The surface that the binder covers is a mostly greasy face of β strands, edged by loops, on an ABC transporter ATP-binding protein from Gammaproteobacteria. The sequence shown may be one domain of that protein.

Target sequence: HQQKGMISLSPPTICNSALKKLQQSLGITFIFVTHDQGEALSMSDRVAVFNNGRIEQVDSPRDLYMRPRTPFVAGFVGTSNVFDGLMAEKLCGMTGSFALRPEHIRLNTPGELQANGTIQAVQYQGAATRFELKLNGGEKLLVSQANMTGEELPATLTPGQQVMVSWSRDVMVPLVEER

The starting binder is a 72-residue minibinder.

Starting design: GPLTFDQYINLAIDAIKAEARRDPERTLYNANVLVEFPDGTKRRANLKVYSDYNPKTGKHKYRVEKKVLDSQ

Here is the predicted structure of the unmutated complex.
């Protein structure tokens, strides 16, 4: 709880008033230590993620999201599936641990890597809909799908329905041990 | 266990050092630090981190000046 969080490093991004422009012109670095990742990720040029008194990773918000280095960062920054070695080998024939963001998984669409499962829950979140799946082998998987204007979810995307999911190796991000 | 203000400041210093290793030409980070605790309280400090990169050894040396703004 209190042992993890983010450190924003930068002048704040330009979403701001003349005061922030003055701070930038004076060469002042603004640092914000927070436990609210939404604020840090939206307003910073660089963000340090910390856990248990140690820096886990320092990158831009985009790179923290797109290329987390460790399972901790993958699970802490946004939402991600984390494939441990057993899951990665079983589902993908791949060695090691990987992050896979829910929005990079497609429903009922063929792809390079595929799995079958059952929808357990559907959560409308405005701009996106989140699906919680249980794969036939018992694994849990999160999928997120952007909501398009005027489109309704197909009846086949309700709890209890069987679905196929697919994704590409290119969107699986290798993770390393935390040390 | 919960982190203290000093531990958060040390994390901020560590983050600045990581950034300094990316940019050997920058010699000073003059920072305004705001720490937001989980209970929503906030504390502030100013940090000056002086960074001296020696290209012959490939090593950085740091000196840190800290001024706590709301501690009494």
């Amino acid at each position: 709880h209190q042992q993890k969080g983010m450190i924003s490093l930068s002048p704040p991004t330009i979403c701001n008033s003349a005061l922030k422009k003055l701070q930038q012109s004076l060469g002042i670095t603004f640092i914000f230590v927070t436990h609210d990742q939404g604020e840090a990720l939206s307003m910073s040029d660089r963000v340090a993620v910390f856990n248990n008194g140690r820096i886990e990773q320092v990158d831009s918000p985009r790179d923290l999201y797109m290329r987390p280095r460790t399972p901790f960062v993958a699970g802490f920054v946004g939402t991600s599936n984390v494939f441990d070695g057993l899951m990665a080998e079983k589902l993908c024939g791949m060695t090691g641990s990987f992050a896979l963001r829910p929005e990079h998984i497609r429903l009922n669409t063929p792809g390079e890597l595929q799995a079958n499962g059952t929808i357990q829950a559907v959560q409308y979140q405005g701009a996106a809909t989140r699906f919680e799946l249980k794969l036939n082998g018992g694994e849990k998987l999160l999928v997120s799908q952007a909501n398009m204007t005027g489109e309704e979810l197909p009846a086949t995307l309700t709890p209890g329905q069987q679905v196929m999911v697919s994704w590409s190796r290119d969107v699986m991000v290798p993770l390393v041990e935390e040390r | 266990g919960p982190l203290t203000f000093d531990q958060y400041i040390n994390l901020a210093i560590d983050a600045i050092k990581a950034e300094a290793r990316r940019d050997p030409e920058r010699t000073l980070y003059n920072a305004n630090v705001l720490v937001e605790f989980p209970d929503g309280t906030k504390r502030r400090a100013n940090l000056k981190v002086y960074s001296d990169y020696n290209p012959k050894t490939g090593k950085h040396k740091y000196r840190v000046e800290k001024k706590v703004l709301d501690s009494q």

At the center of the site lie the target's Phe30, Ile31, Phe32 and Val33, with Ile7, Leu9, Phe50 and Ile55 nearby. Arg46, Arg54 and His35 add positive or polar character. The binder lays one strand (residues 28 to 36) along target residues 29 to 33 through backbone hydrogen bonds, and sets one face of its first helix (residues 8 to 22) against the rest. All effects below are inferred from modelled complexes and scores computed at their interfaces, not from measurement. Each mutant is compared with the running best, which it replaces only if it ranks better.

### Mutant 1: E19A, R22Y, N30V

The substitutions E19A and R22Y fall on the first helix and N30V on the strand; together they are computed to be strongly unfavorable. In the starting design, Glu19 forms a salt bridge with the target's Arg46, Arg22 lies against that same arginine despite the like charge, and Asn30 pairs through its backbone with the target's Thr29. The mutant has no reliably modelled placement, so its new contacts cannot be read. Loss of the negative charge facing Arg46 is a likely contributor, though the three changes are not separated.

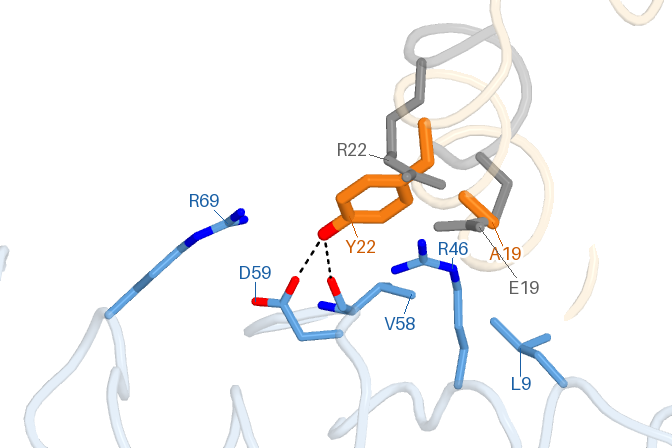
Close-up of E19A and R22Y, with the old side chains in gray, the new ones in orange and target residues including Arg46, Leu9 and Val58 in blue. Here and below, any dashes link polar atoms that lie close in one sampled model; some don't hold up in repeat predictions, and the text doesn't count them.

### Mutant 2: A15W, A31M

With A15W on the helix and A31M on the strand, the mutant ranks far worse. Ala15 sits against the target's Leu9, and Ala31 against the target's Ile31. Both are small side chains at close contact points, and the larger replacements leave the model without a dependable pose. Crowding is a plausible reason, but the pair cannot be split.

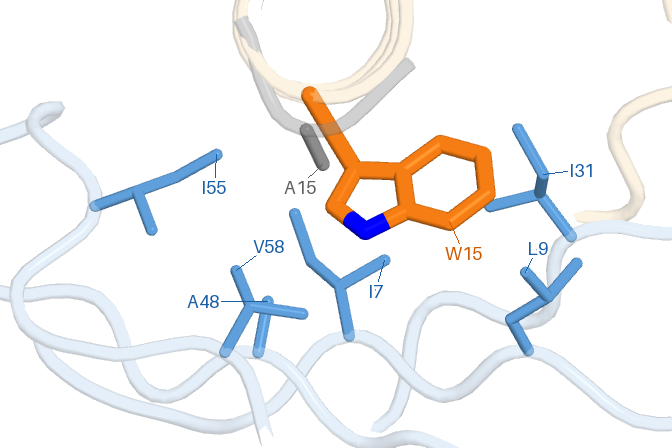
Close-up of A15W near the target's Leu9, Ile7 and Ile31.

### Mutant 3: A12V, Y29W, E36S

A12V on the helix, joined by Y29W and E36S on the strand, is computed to be favorable, and all three substitutions carry forward. Val12 keeps the contact with the target's Ile31 and adds one with Ile7. Trp29 has no steady contact, where Tyr29 had only a marginal one with the target's Thr29. Ser36 gives up contact with the target's Phe32 and a hydrogen bond to Thr34, but keeps the backbone pairing with Val33. It also removes a negative charge from beside the target's Glu39, which may help. Glu19 now also reaches the target's Leu9. The gain belongs to the set, not to any one member.

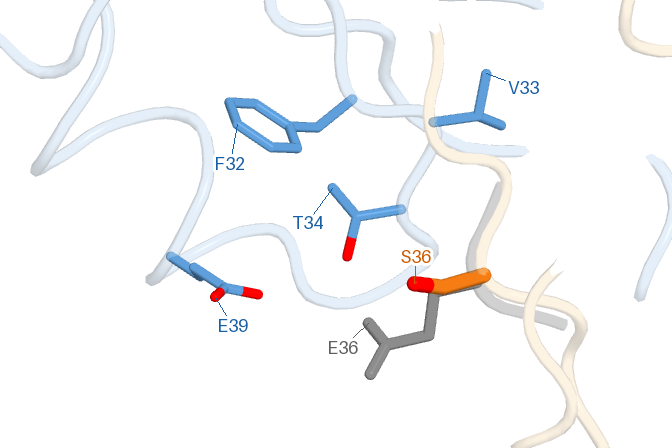
Close-up of E36S beside the target's Phe32, Val33, Thr34 and Glu39.

### Mutant 4: L11M, I16A, V33L

L11M and I16A on the helix, with V33L on the strand, rank far worse than the running best. Leu11 fills a patch made by the target's Phe50, Gly53, Arg54 and Ile55, while Ile16 and Val33 both rest on the target's Ile31. No trustworthy pose emerges for the mutant. Cutting Ile16 back to alanine removes greasy bulk over Ile31, which may be part of the loss.

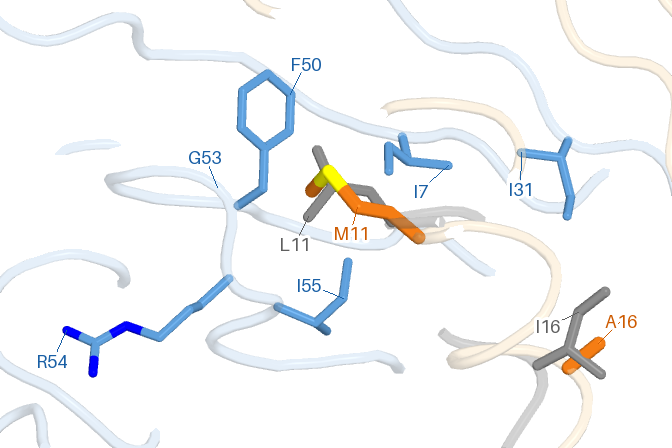
Close-up of L11M and I16A near the target's Ile31, Phe50, Arg54 and Ile55.

### Mutant 5: N32E, L34I, S36K

Three strand substitutions, N32E, L34I and S36K, are computed to be neutral, so the running best stays. Glu32 keeps the backbone pairing with the target's Thr29 and Ile31 and the contact with Phe30. Ile34 likewise preserves its backbone bonds to Ile31 and Val33 and its contact with Phe32. Lys36 gains a salt bridge with the target's Glu39, while Glu19 loses its contact with Leu9. The gain and the loss may offset each other.

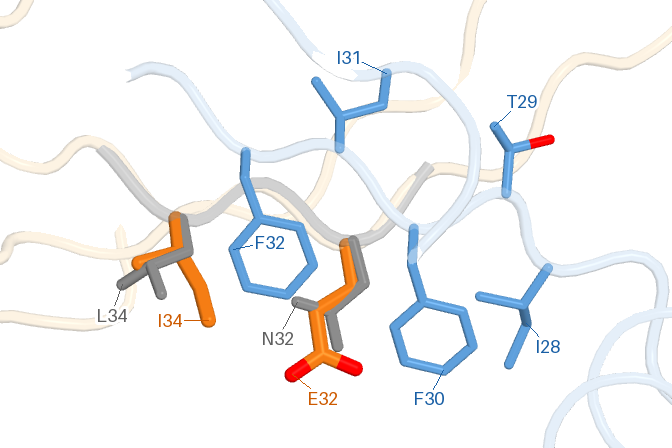
Close-up of N32E and L34I along the target's Thr29, Phe30, Ile31 and Phe32.

### Mutant 6: P2A, L34I, P38D

P2A and P38D in loops, combined with L34I on the strand, are strongly unfavorable by computation. Ile34 retains every contact of Leu34, and the same substitution sits in the neutral mutant 5, so suspicion falls on the loops. Residue 2 makes only a glancing contact either way, moving from the target's Gln2 to Gln3. Pro38, which rests on Gln2 and His35, becomes an aspartate that just grazes His35. This lost contact may matter, but it looks small beside the drop in rank.

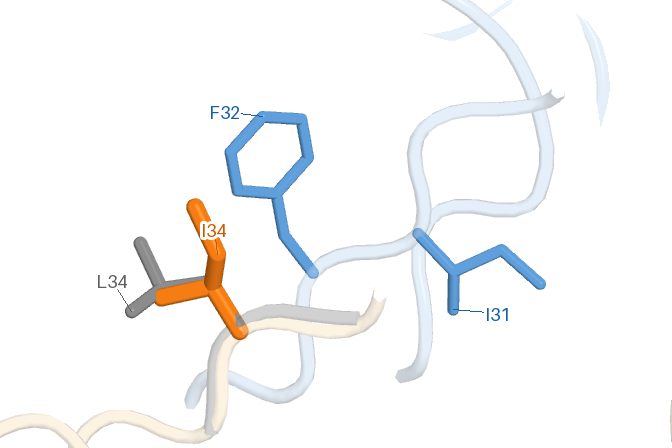
Close-up of L34I against the target's Ile31 and Phe32.

### Mutant 7: N30M, V33I, V35I

N30M, V33I and V35I, all on the strand, rank far worse. The contacts do not explain it. Met30 keeps the backbone pairing with the target's Thr29, Ile33 still lies on Ile31, and Ile35 still lies on Val33. Arg26 even gains a hydrogen bond to the backbone of the target's Gly27. Retaining the listed contacts is evidently not enough for a good rank.

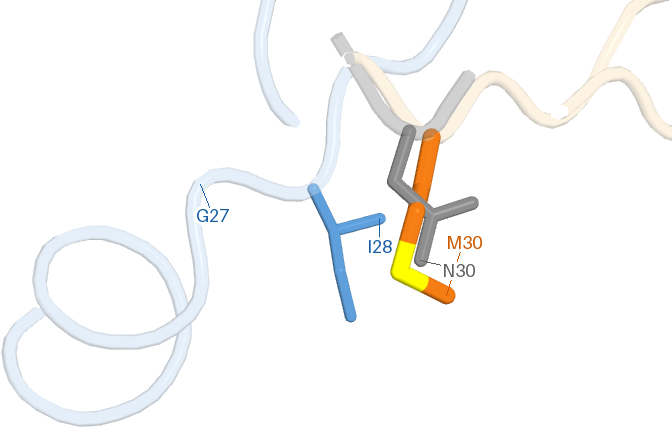
Close-up of N30M near the target's Gly27 and Ile28.

### Mutant 8: A31Q, V35M

The strand pair A31Q and V35M is computed to be strongly unfavorable. Gln31 still touches the target's Ile31 and Met35 still touches Val33. Leu3 and Asn32 pick up contacts with the target's Gln3 and Ile28, but Arg26 loses its hydrogen bond to Thr29. A larger, polar side chain at position 31 may suit greasy Ile31 poorly, though V35M could share the blame.

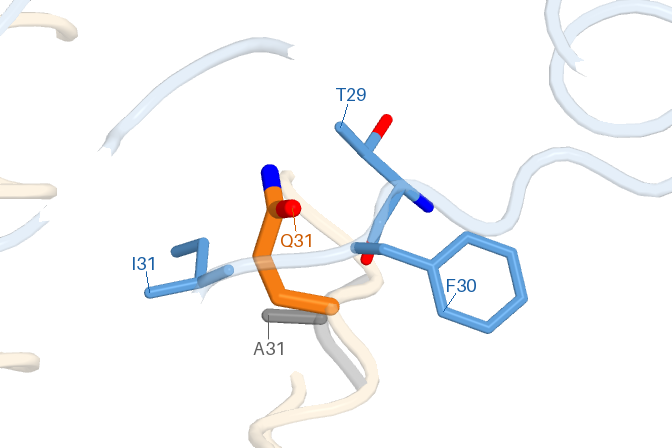
Close-up of A31Q beside the target's Thr29, Phe30 and Ile31.

### Mutant 9: A31F, P38K

Placing A31F on the strand and P38K in the following loop gives a mutant that ranks far worse. Ala31 meets the target's Ile31 with little bulk; Pro38 covers Gln2 and His35. The model offers no firm pose with the replacements. Phenylalanine is much larger than alanine, so crowding at position 31 is again a reasonable inference.

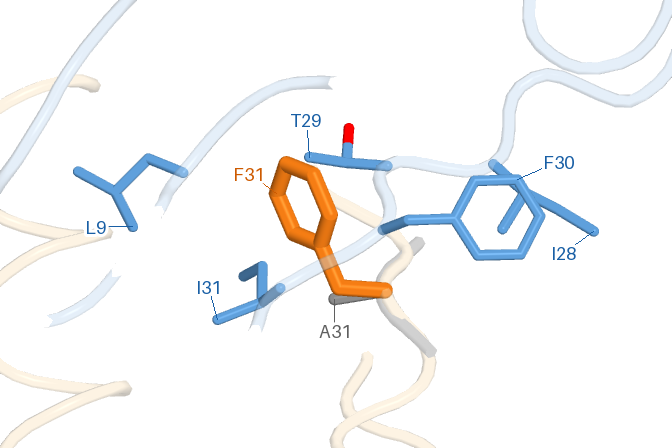
Close-up of A31F, laid onto the earlier design's pose, near the target's Leu9, Ile28 and Ile31.

### Mutant 10: P2Y, Y8L, L11Y

P2Y in the leading loop, with Y8L and L11Y on the helix, is strongly unfavorable in the computed ranking. Tyr8 lies over the target's Val33, His35 and Phe50 and hydrogen-bonds to His35; Leu11 covers the neighboring patch around Phe50 and Ile55. The new interface is not confidently modelled. Leucine at position 8 cannot supply that hydrogen bond, which probably costs something.

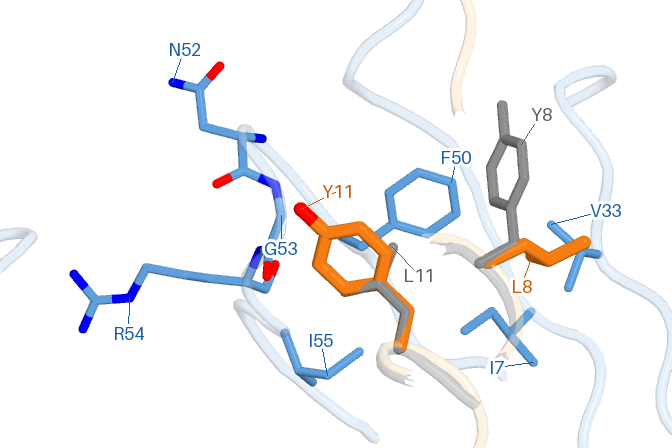
Close-up of Y8L and L11Y, laid onto the earlier design's pose, near the target's Val33, Phe50, Arg54 and Ile55.

### Mutant 11: L11F, A18Q, N32Q

L11F and A18Q on the helix, plus N32Q on the strand, rank far worse. Leu11 sits on the target's Phe50, Gly53, Arg54 and Ile55, Ala18 merely skims Val58, and Asn32 touches Phe30 while pairing through its backbone with Thr29 and Ile31. The mutant's pose is too uncertain to compare. A bulky aromatic ring may not fit where Leu11 does, but the trial does not isolate it.

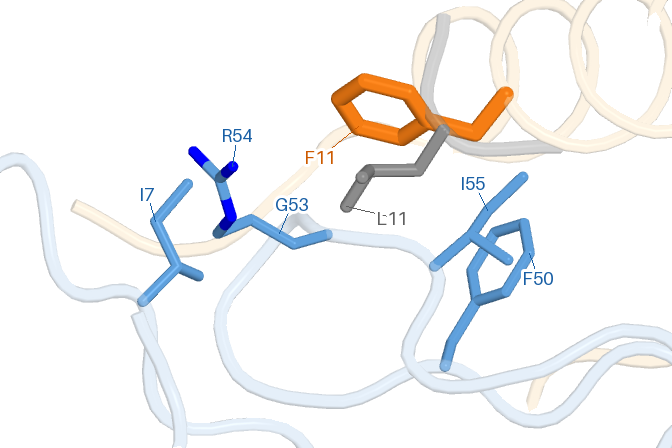
Close-up of L11F near the target's Ile7, Phe50, Gly53, Arg54 and Ile55.

### Mutant 12: R22Y, A31L, V33Q

R22Y on the helix, together with A31L and V33Q on the strand, is computed to be strongly unfavorable. Arg22 lies along the target's Arg46, while Ala31 and Val33 both rest on Ile31. Again there is no secure pose to read. Glutamine puts a polar group where Val33 offers a greasy one, a likely mismatch with Ile31.

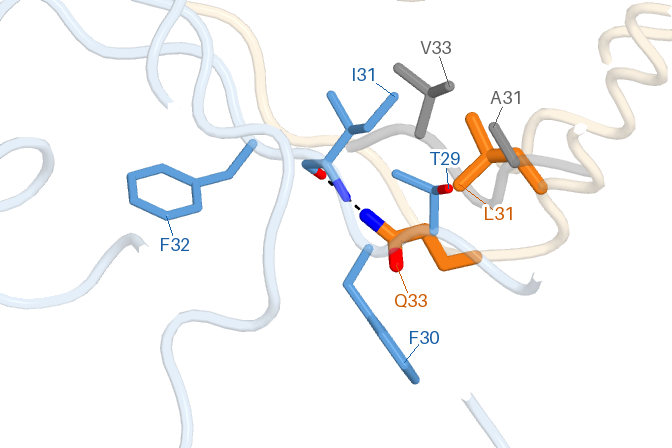
Close-up of A31L and V33Q near the target's Thr29, Phe30, Ile31 and Phe32.

### Mutant 13: Y8K, L28G, N32G

Y8K on the helix, with L28G and N32G on the strand, ranks far worse. Leu28 has no steady target contact in the running best, and Asn32 adds a side-chain contact with the target's Phe30 to its backbone pairing. Tyr8 has the most to lose: lysine lacks the aromatic ring that covers the target's Val33, His35 and Phe50. That may explain part of the result, although the model gives no reliable pose.

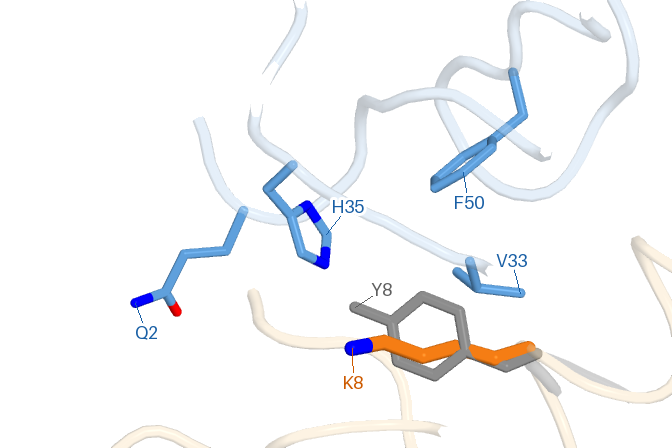
Close-up of Y8K, laid onto the earlier design's pose, near the target's Gln2, Val33, His35 and Phe50.

### Mutant 14: E19M, R26L

E19M on the helix and R26L in the loop before the strand are together strongly unfavorable by computation. Glu19 touches the target's Leu9 and Val58 and forms a salt bridge with Arg46; Arg26 hydrogen-bonds to Thr29. Neither replacement is placed with confidence. Methionine is greasy but uncharged, so it cannot answer Arg46, and leucine cannot replace the hydrogen bond of Arg26.

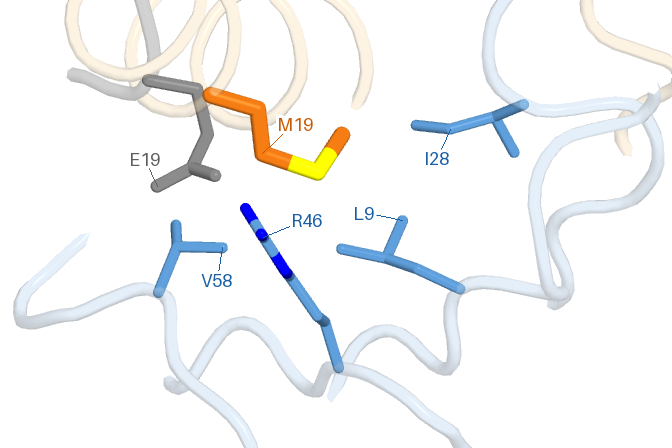
Close-up of E19M near the target's Leu9, Ile28, Arg46 and Val58.

### Mutant 15: A20F, N32G

A20F on the helix and N32G on the strand rank better, and both enter the running best. Residue 20 has no steady target contact before or after. Gly32 keeps both backbone pairings, with the target's Thr29 and Ile31, and gives up only the side-chain contact with Phe30. Meanwhile Trp29, carried from mutant 3, settles against Thr29 and Ile31. Trimming residue 32 may leave room for that tryptophan, but the contribution of A20F is unexplained. Because N32G also appears in mutant 13, that failure more likely lies with Y8K or L28G.

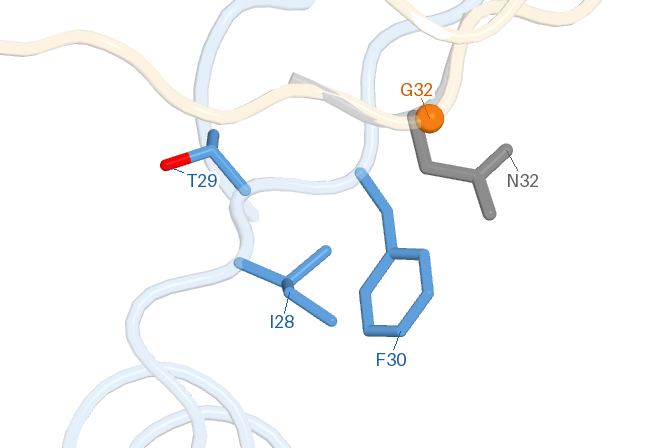
Close-up of N32G near the target's Ile28, Thr29 and Phe30.

### Mutant 16: L3A, Y8E, E19V

L3A in the leading loop, with Y8E and E19V on the helix, is computed to be strongly unfavorable. Leu3 rests on the target's Gln3, Tyr8 covers Val33, His35 and Phe50, and Glu19 pairs with Arg46. The mutant yields no dependable pose. Losing the ring at position 8 and the charge at position 19 together plausibly weakens two anchor points.

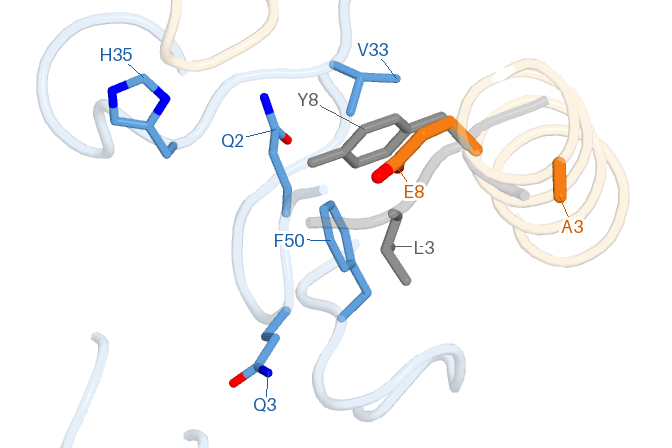
Close-up of L3A and Y8E near the target's Gln3, Val33, His35 and Phe50.

### The overall best

Mutant 15 is the overall best. It carries A12V, A20F, Y29W, N32G and E36S, and is computed to rank far better than the starting design.

Final design: GPLTFDQYINLVIDAIKAEFRRDPERTLWNAGVLVSFPDGTKRRANLKVYSDYNPKTGKHKYRVEKKVLDSQ

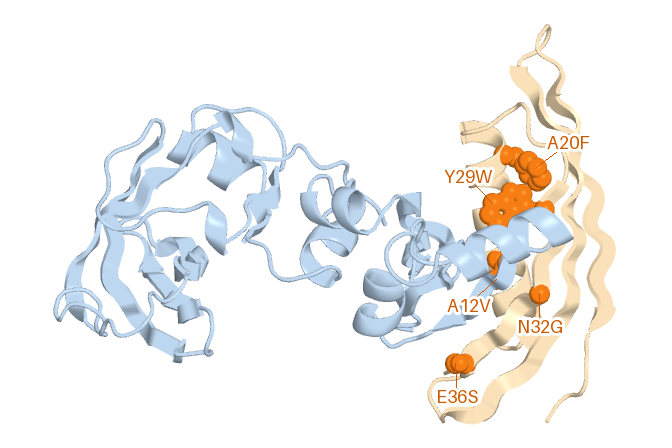
The whole final complex, with the target in pale blue, the binder in pale orange and the side chains that differ from the start as orange spheres.

### What this target wants from a binder

The predictions favor a helix with a greasy, well-shaped face and a charged edge. Tyr8 supplies an aromatic ring and a hydrogen bond for the target's His35; leucine, lysine and glutamate there all occur in failed mutants. Leu11 covers Phe50 and Ile55, and methionine, tyrosine and phenylalanine fare no better. Val12 and Ile16 bring greasy bulk to Ile7 and Ile31, while Ala15 stays small beside Leu9. Glu19 answers Arg46, and alanine, methionine and valine, all uncharged, appear only in losing sets.

On the strand, backbone pairing with target residues 29 to 33 calls for modest side chains. Ala31 is best left small: methionine, glutamine, phenylalanine and leucine all accompany large losses. Valine is the safest choice at 33 and 35. Position 32 tolerates glycine or glutamate, position 34 accepts isoleucine, and Trp29 adds aromatic cover over Leu9, Thr29 and Ile31. At position 36, serine avoids the negative charge that glutamate places near the target's Glu39, and lysine is neutral in its set. In the loops, Pro38 is better kept than exchanged for a charged residue. Nearly all these substitutions are tested in combination, so each preference is a lead rather than a proven rule.